# Mutating a nanobody against a STAS/SEC14 domain-containing protein

Our target is a STAS/SEC14 domain-containing protein from Lysobacter: MDAPKVPFEVTFQLSGKRLRAEISGVHDTWEVMLSRWMDIADEVRRRRPTQLLVVDRMAGNPMAPGDRQRFIAALIGQGLEGVRIAYVEAHDDRIPLAESVEILARERGYAVRVFGNEAAASVWLTYGEE

Our starting nanobody, numbered sequentially along its chain, is: QVQLVESGGGSVQPGESLRLSCQASGRSISNFMMAWYRQAPGKQRELVARILTDGFERYGDSAWGRFTISRDNTRNTVYLQMTSLNVEDTAVYYCNGIDLGDVDPDSVPDYWGRGTQVTVSS

Modelled complex:
Amino acid sequence: MDAPKVPFEVTFQLSGKRLRAEISGVHDTWEVMLSRWMDIADEVRRRRPTQLLVVDRMAGNPMAPGDRQRFIAALIGQGLEGVRIAYVEAHDDRIPLAESVEILARERGYAVRVFGNEAAASVWLTYGEE
Amino acid sequence: QVQLVESGGGSVQPGESLRLSCQASGRSISNFMMAWYRQAPGKQRELVARILTDGFERYGDSAWGRFTISRDNTRNTVYLQMTSLNVEDTAVYYCNGIDLGDVDPDSVPDYWGRGTQVTVSS
């Protein structure tokens, strides 16, 4: 049996209008994070959901403050602008960083919110404004 | 002025192999996130494969298990080795590069080649 390609560490599940993406792995640089979000954007373009639930289970170092603007800039025009996005951060100590990225993304017109658990995110996607 | 030029496309029969090349000029691609996308008639452009600056590879569903992306920074070139081709692989294949090097936070340049046609028919 040939050695398999390394499995992709973003998995997707489409349920109605909601696309769920789960991100996992141990290396957490802004390039790796961007690559994963590009894969999410590719899937959003293909499936055309109205709701995106991103569950981030990454281990490793969080994105450095200097990379946050570049991360958001690289995602402009990739298809995420018309989708309601709920981002679930599995590590409680990383929520303030995720919220700082949320603020920058919302300034660029994204409909995004950060949550500490998937249940809260799911409620917001169902009942939140817009 | 970065340019990406694809080559190696052509017509083949099902089951055959092709190797595509993407030659970059104007700047070293050592800090680029490089990718191959494809677009068949009447379909949306889709990811075939991506290779990060550290060599990590990511494959789209259509390519997984059959195609291999690689890079040679000393030749400023990215490759796509395609095997077990079938009719659904008929498309224009595009090289894409995103410059992660000396980027302004408000401007992350990306570059696209003009594409190379791959046709698989019996």

Every structure and every binding outcome we discuss is a computational prediction, not a measurement.

## D54T

Against the target, the D54T mutant is predicted to perform better than our starting design. In the binder's CDR2, Asp54 has no lasting contact, and threonine only grazes the target's Glu31. Perhaps the benefit comes from removing a negative charge near that glutamate. This mutant becomes the running best.

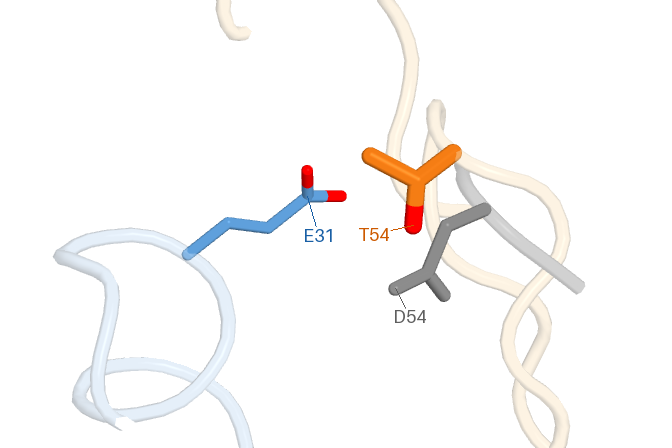
D54T beside the target's Glu31, with the old side chain in gray, the new one in orange and target residues in blue. Each close-up shows one of several predicted models, with close polar atoms joined by dashes; the description keeps to bonds found in a majority of the models.

## V108P

If we apply V108P, predicted binding stays about flat. The binder's Val108, in CDR3, rests against the target's helical Arg70, Ala73 and Ala74. Proline merely brushes target Ile76, but the binder's neighboring Pro109 now meets Ala74, which may compensate. We keep valine.

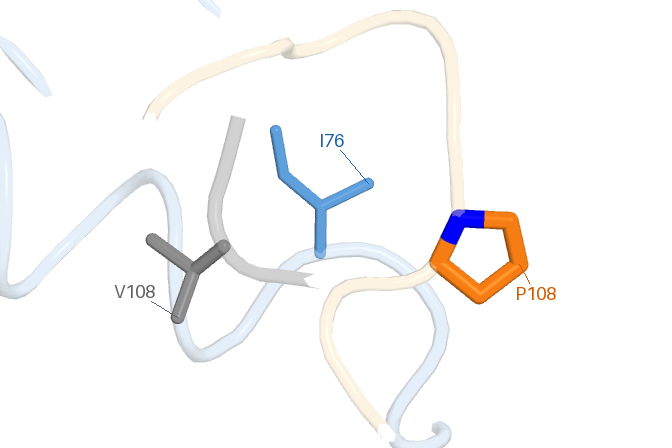
V108P near the target's Ile76, with the old binder laid onto the new pose.

## R50L

In the R50L mutant, the modelled bond with the target is far weaker than in the running best. The binder's Arg50, in CDR2, forms salt bridges with the target's Asp39 and Asp42 and hydrogen-bonds to its Ser35. Leucine can do neither, and the mutant finds no reliable placement. That acidic patch appears to need a positive partner, so arginine stays.

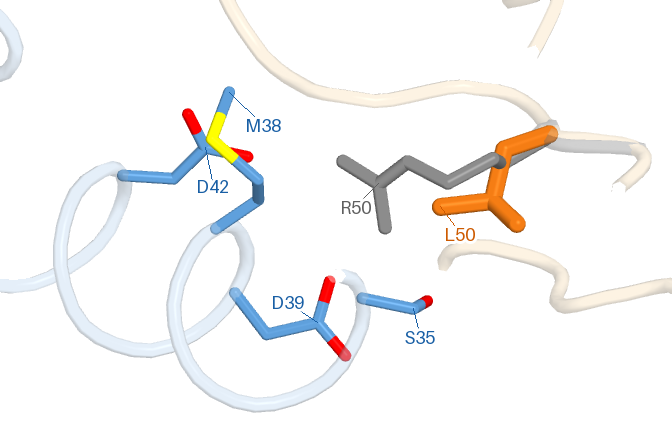
R50L laid onto the earlier design's pose, with the target's Ser35, Met38, Asp39 and Asp42.

## M33T

For binding to the target, M33T is predicted to be detrimental. The binder's Met33, in CDR1, lies along a target helix, touching Glu31, Leu34 and Ser35. Threonine trades that spread for a hydrogen bond to Glu31, which seems a poor return for a long, flexible, nonpolar side chain. We keep methionine.

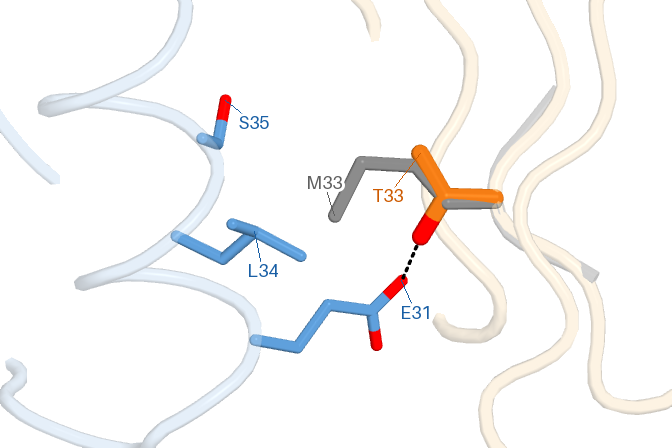
M33T with the target's Glu31, Leu34 and Ser35.

## D110T

The predictions suggest that D110T leaves affinity about where it was. The binder's Asp110, in CDR3, only skims the target's loop residue Gln78, and threonine does the same. The negative charge apparently matters little here, and the running best is unchanged.

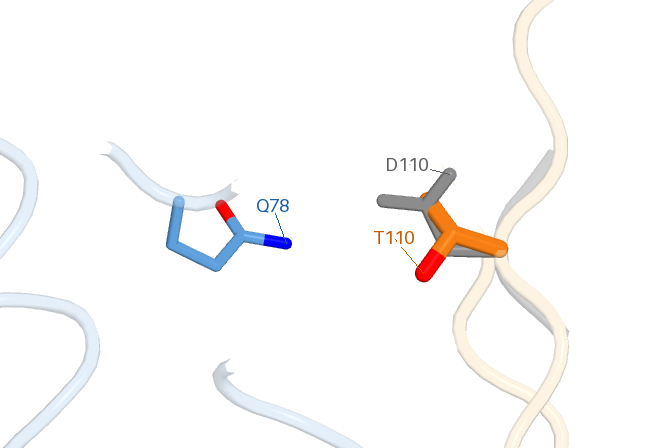
D110T beside the target's Gln78.

## V108Y

With V108Y installed, we expect an inferior binder. Tyrosine gives up valine's contacts with the target's Arg70, Ala73 and Ala74, instead leaning on target Ile76 and hydrogen-bonding to its backbone. The binder's Asp106 also loses its salt bridge to the target's Arg108. Since proline left the same helix without penalty, we might suspect that the bulky ring unsettles the loop. Valine stays.

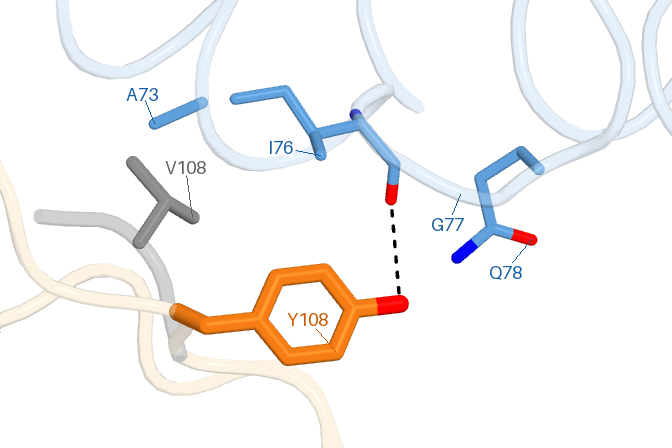
V108Y with the target's Ala73, Ile76, Gly77 and Gln78, the old binder laid onto the new pose.

## R50Y

Against the target, the R50Y mutant is predicted to perform far worse than the running best. Arginine's bonds to the target's Ser35, Asp39 and Asp42 disappear, and no convincing complex emerges. Tyrosine can donate a hydrogen bond but, like leucine, carries no charge, which again points to charge pairing. We keep arginine.

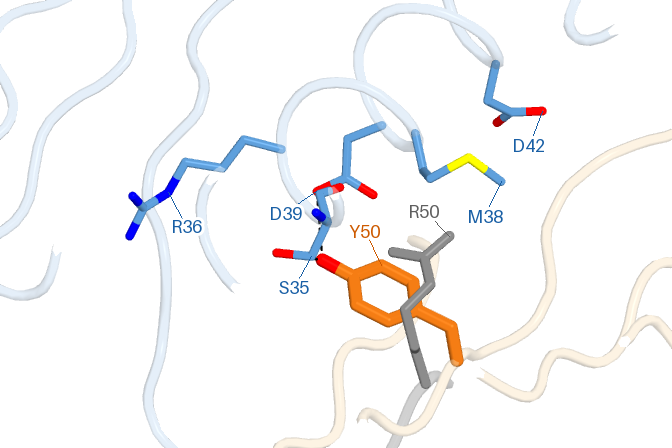
R50Y with the target's Ser35, Arg36, Met38, Asp39 and Asp42.

## L100F

If we apply L100F, predicted binding goes down. The binder's Leu100, in CDR3, nestles against the target's Trp30 and Glu31, while its backbone hydrogen-bonds to target Arg70. Phenylalanine touches only Glu31 and Leu34.

The binder's Arg58 gains a hydrogen bond to the backbone of target Phe8, but its Met33, Tyr37 and Ile98 lose their packing against target Glu31, Asp42 and Met38, respectively. The larger ring may be prying the surfaces apart. Leucine stays.

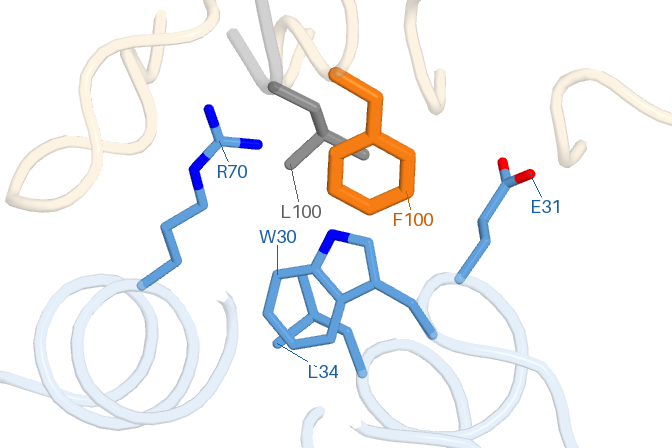
L100F with the target's Trp30, Glu31, Leu34 and Arg70.

## Y59F

In the Y59F mutant, the modelled bond is about as strong as in the running best. Neither side chain at this CDR2 position holds a persistent target contact, so the hydroxyl looks dispensable. The binder's Arg45 ends up near the target's own Arg45, a meeting of like charges with no evident net cost. We keep tyrosine.

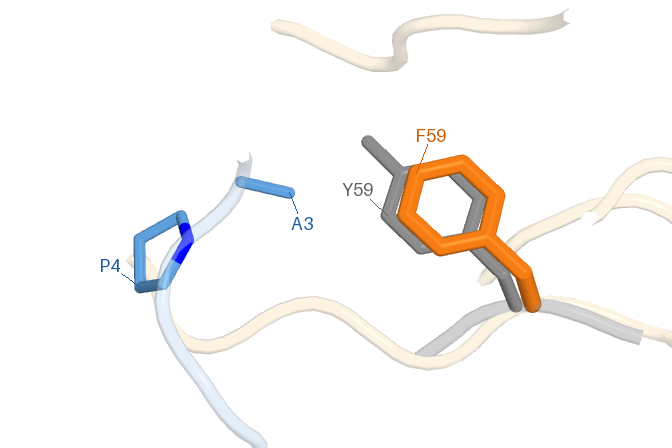
Y59F with the target's Ala3 and Pro4.

## D102T

For binding to the target, D102T is predicted to be beneficial. The binder's Asp102, in CDR3, hydrogen-bonds to the target's Arg70 through its backbone. Threonine preserves that bond and adds one from its side chain, while the binder's Pro105 settles against the same arginine.

You might expect aspartate to suit arginine better, but it forms no salt bridge here. The hydroxyl seems better placed, and D102T joins D54T in the running best.

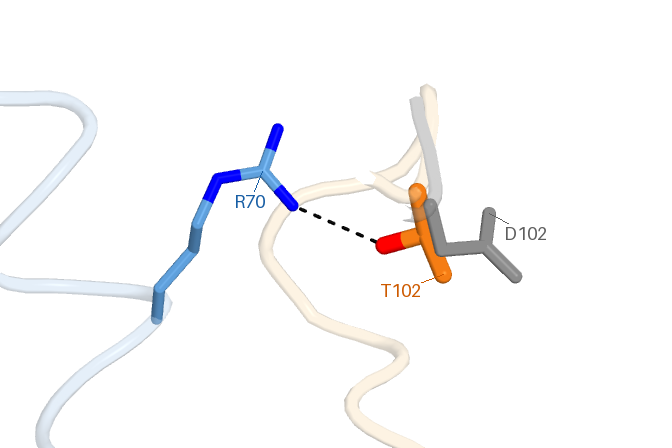
D102T beside the target's Arg70.

## E57T

It would seem that E57T leaves predicted affinity higher. The binder's Glu57, in CDR2, simply rests on Ala3 in the target's N-terminal loop. Thr57 makes backbone-to-backbone hydrogen bonds with target Pro4 and Val6, and its side chain bonds to the Pro4 backbone.

Nearby, the binder's Leu52 and Arg58 gain contact with Val6, and Leu52 also reaches target Ser35. Threonine favors an extended backbone, which may help the chains line up. We carry E57T forward too.

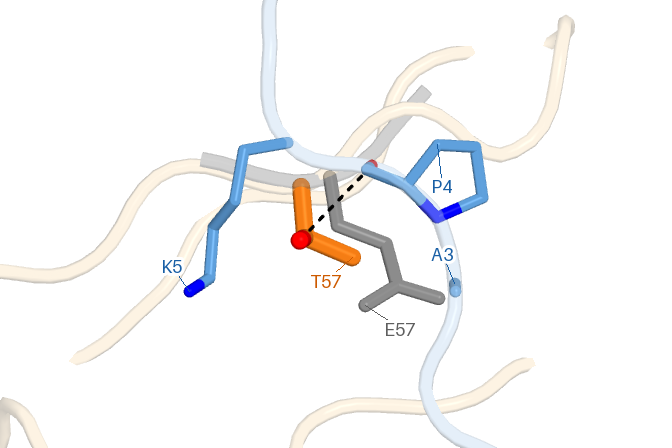
E57T with the target's Ala3, Pro4 and Lys5.

## M33N

With M33N installed, we expect an inferior binder. Asparagine replaces methionine's packing along the target's Glu31, Leu34 and Ser35 with a hydrogen bond to the Glu31 backbone. The binder's Arg50 gains a bond to Ser35, but its Leu52 leaves target Val6 and its Thr53 loses a backbone bond to Glu31. As with threonine, a short polar group seems unable to fill this space. Methionine stays.

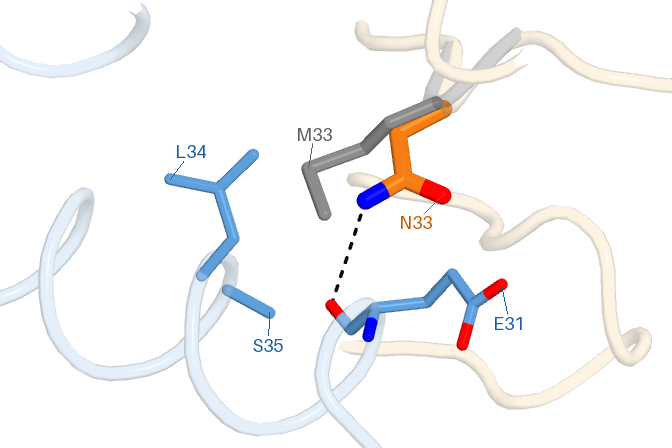
M33N with the target's Glu31, Leu34 and Ser35.

## D110E

Against the target, the D110E mutant is predicted to perform about on par with the running best. By now the binder's Asp110 hydrogen-bonds to the target's Gln78, and glutamate does likewise. The extra length seems to be easily accommodated but brings nothing new, so we keep aspartate.

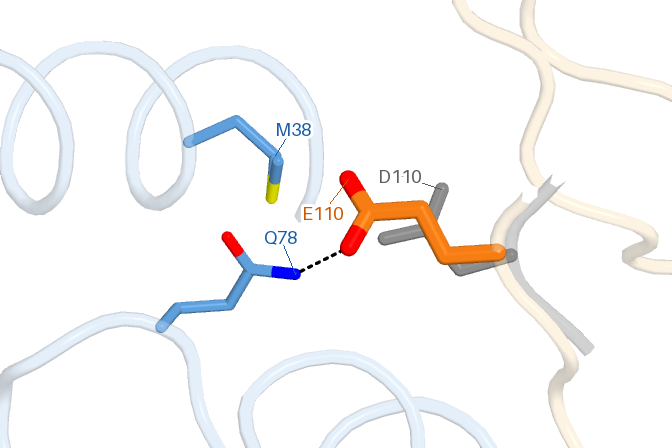
D110E with the target's Met38 and Gln78.

## P105N

If we apply P105N, predicted binding goes down. The binder's Pro105, in CDR3, sits against the target's Gln69 and Arg70, with a backbone-to-backbone hydrogen bond to the latter. Asparagine makes only glancing contact with target Gln69 and Ala73.

Farther away, the binder's Arg50, Arg58 and Tyr59 lose contacts with the target's Ser35 backbone, Phe8 and Lys5, respectively. Proline's rigid ring plausibly supplies both a packing surface and a defined loop shape. We keep it.

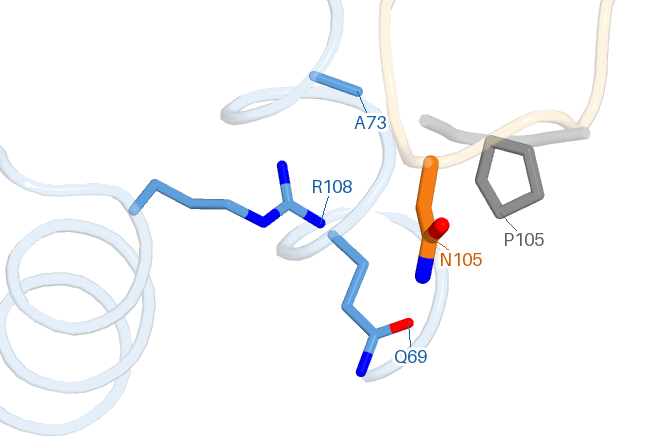
P105N with the target's Gln69, Ala73 and Arg108, the old binder laid onto the new pose.

## G55P

In the G55P mutant, the modelled bond is weaker than in the running best. Both residues at this CDR2 position only brush the target's Ala3 and Pro4, so local contacts do not explain the drop. Over in CDR3, Thr102 loses its side-chain bond to target Arg70, and Pro105 its packing there. Proline may forbid a backbone shape that glycine allows, shifting the whole fit. Glycine stays.

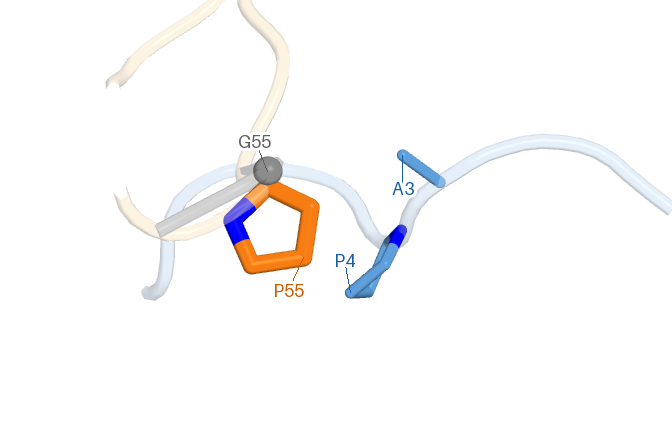
G55P near the target's Ala3 and Pro4.

## R50L, on the updated binder

For binding to the target, R50L is predicted to be highly detrimental on this background too. Arginine's links to the target's Asp39, Asp42 and Ser35 backbone give way to a faint touch on target Met38. In the binder's framework, Tyr37 also lets go of Asp42, and Gln44 of target Arg46. The gains elsewhere apparently cannot replace those salt bridges, so arginine stays.

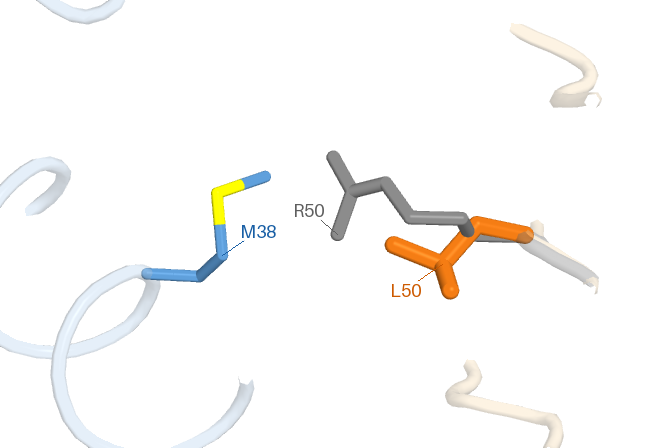
R50L near the target's Met38, with the old binder laid onto the new pose.

## What this target wants from a binder

Our best design combines D54T, E57T and D102T. It is predicted to bind far better than the start, with a confidently modelled interface.

Its sequence is: QVQLVESGGGSVQPGESLRLSCQASGRSISNFMMAWYRQAPGKQRELVARILTTGFTRYGDSAWGRFTISRDNTRNTVYLQMTSLNVEDTAVYYCNGIDLGTVDPDSVPDYWGRGTQVTVSS

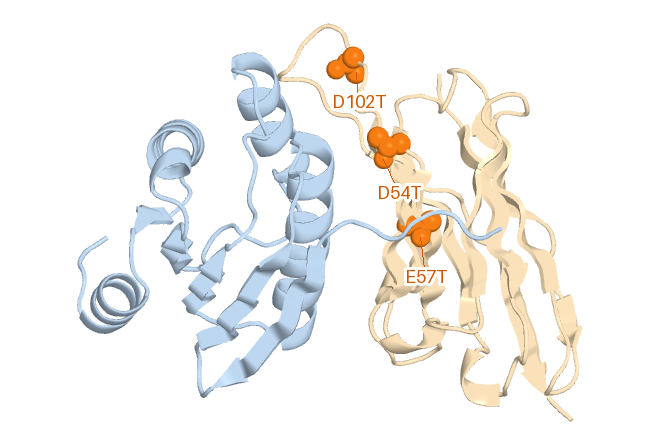
The whole final complex, with the target in pale blue, the binder in pale orange and the side chains changed from the start as orange spheres.

Above all, the predictions favor arginine at binder position 50, facing the target's Asp39 and Asp42. The binder's Arg58 and Tyr37 also engage that acidic patch, though we have not varied them. Along the target surface from Trp30 to Ser35, the models prefer nonpolar side chains of the right size: methionine at binder position 33 and leucine at 100.

They also favor threonine over the original acids at binder positions 54, near target Glu31; 57, along the target's N-terminal loop; and 102, beside target Arg70. Proline at binder position 105 and a compact residue at 108 suit the region around that arginine, while positions 59 and 110 tolerate the changes we have seen.

The predictions argue against losing the binder's positive charge at 50, placing short polar residues at 33, adding aromatic bulk at 100 or 108, stiffening Gly55 or loosening Pro105. A new hydrogen bond, we see, does not necessarily repay the packing it displaces.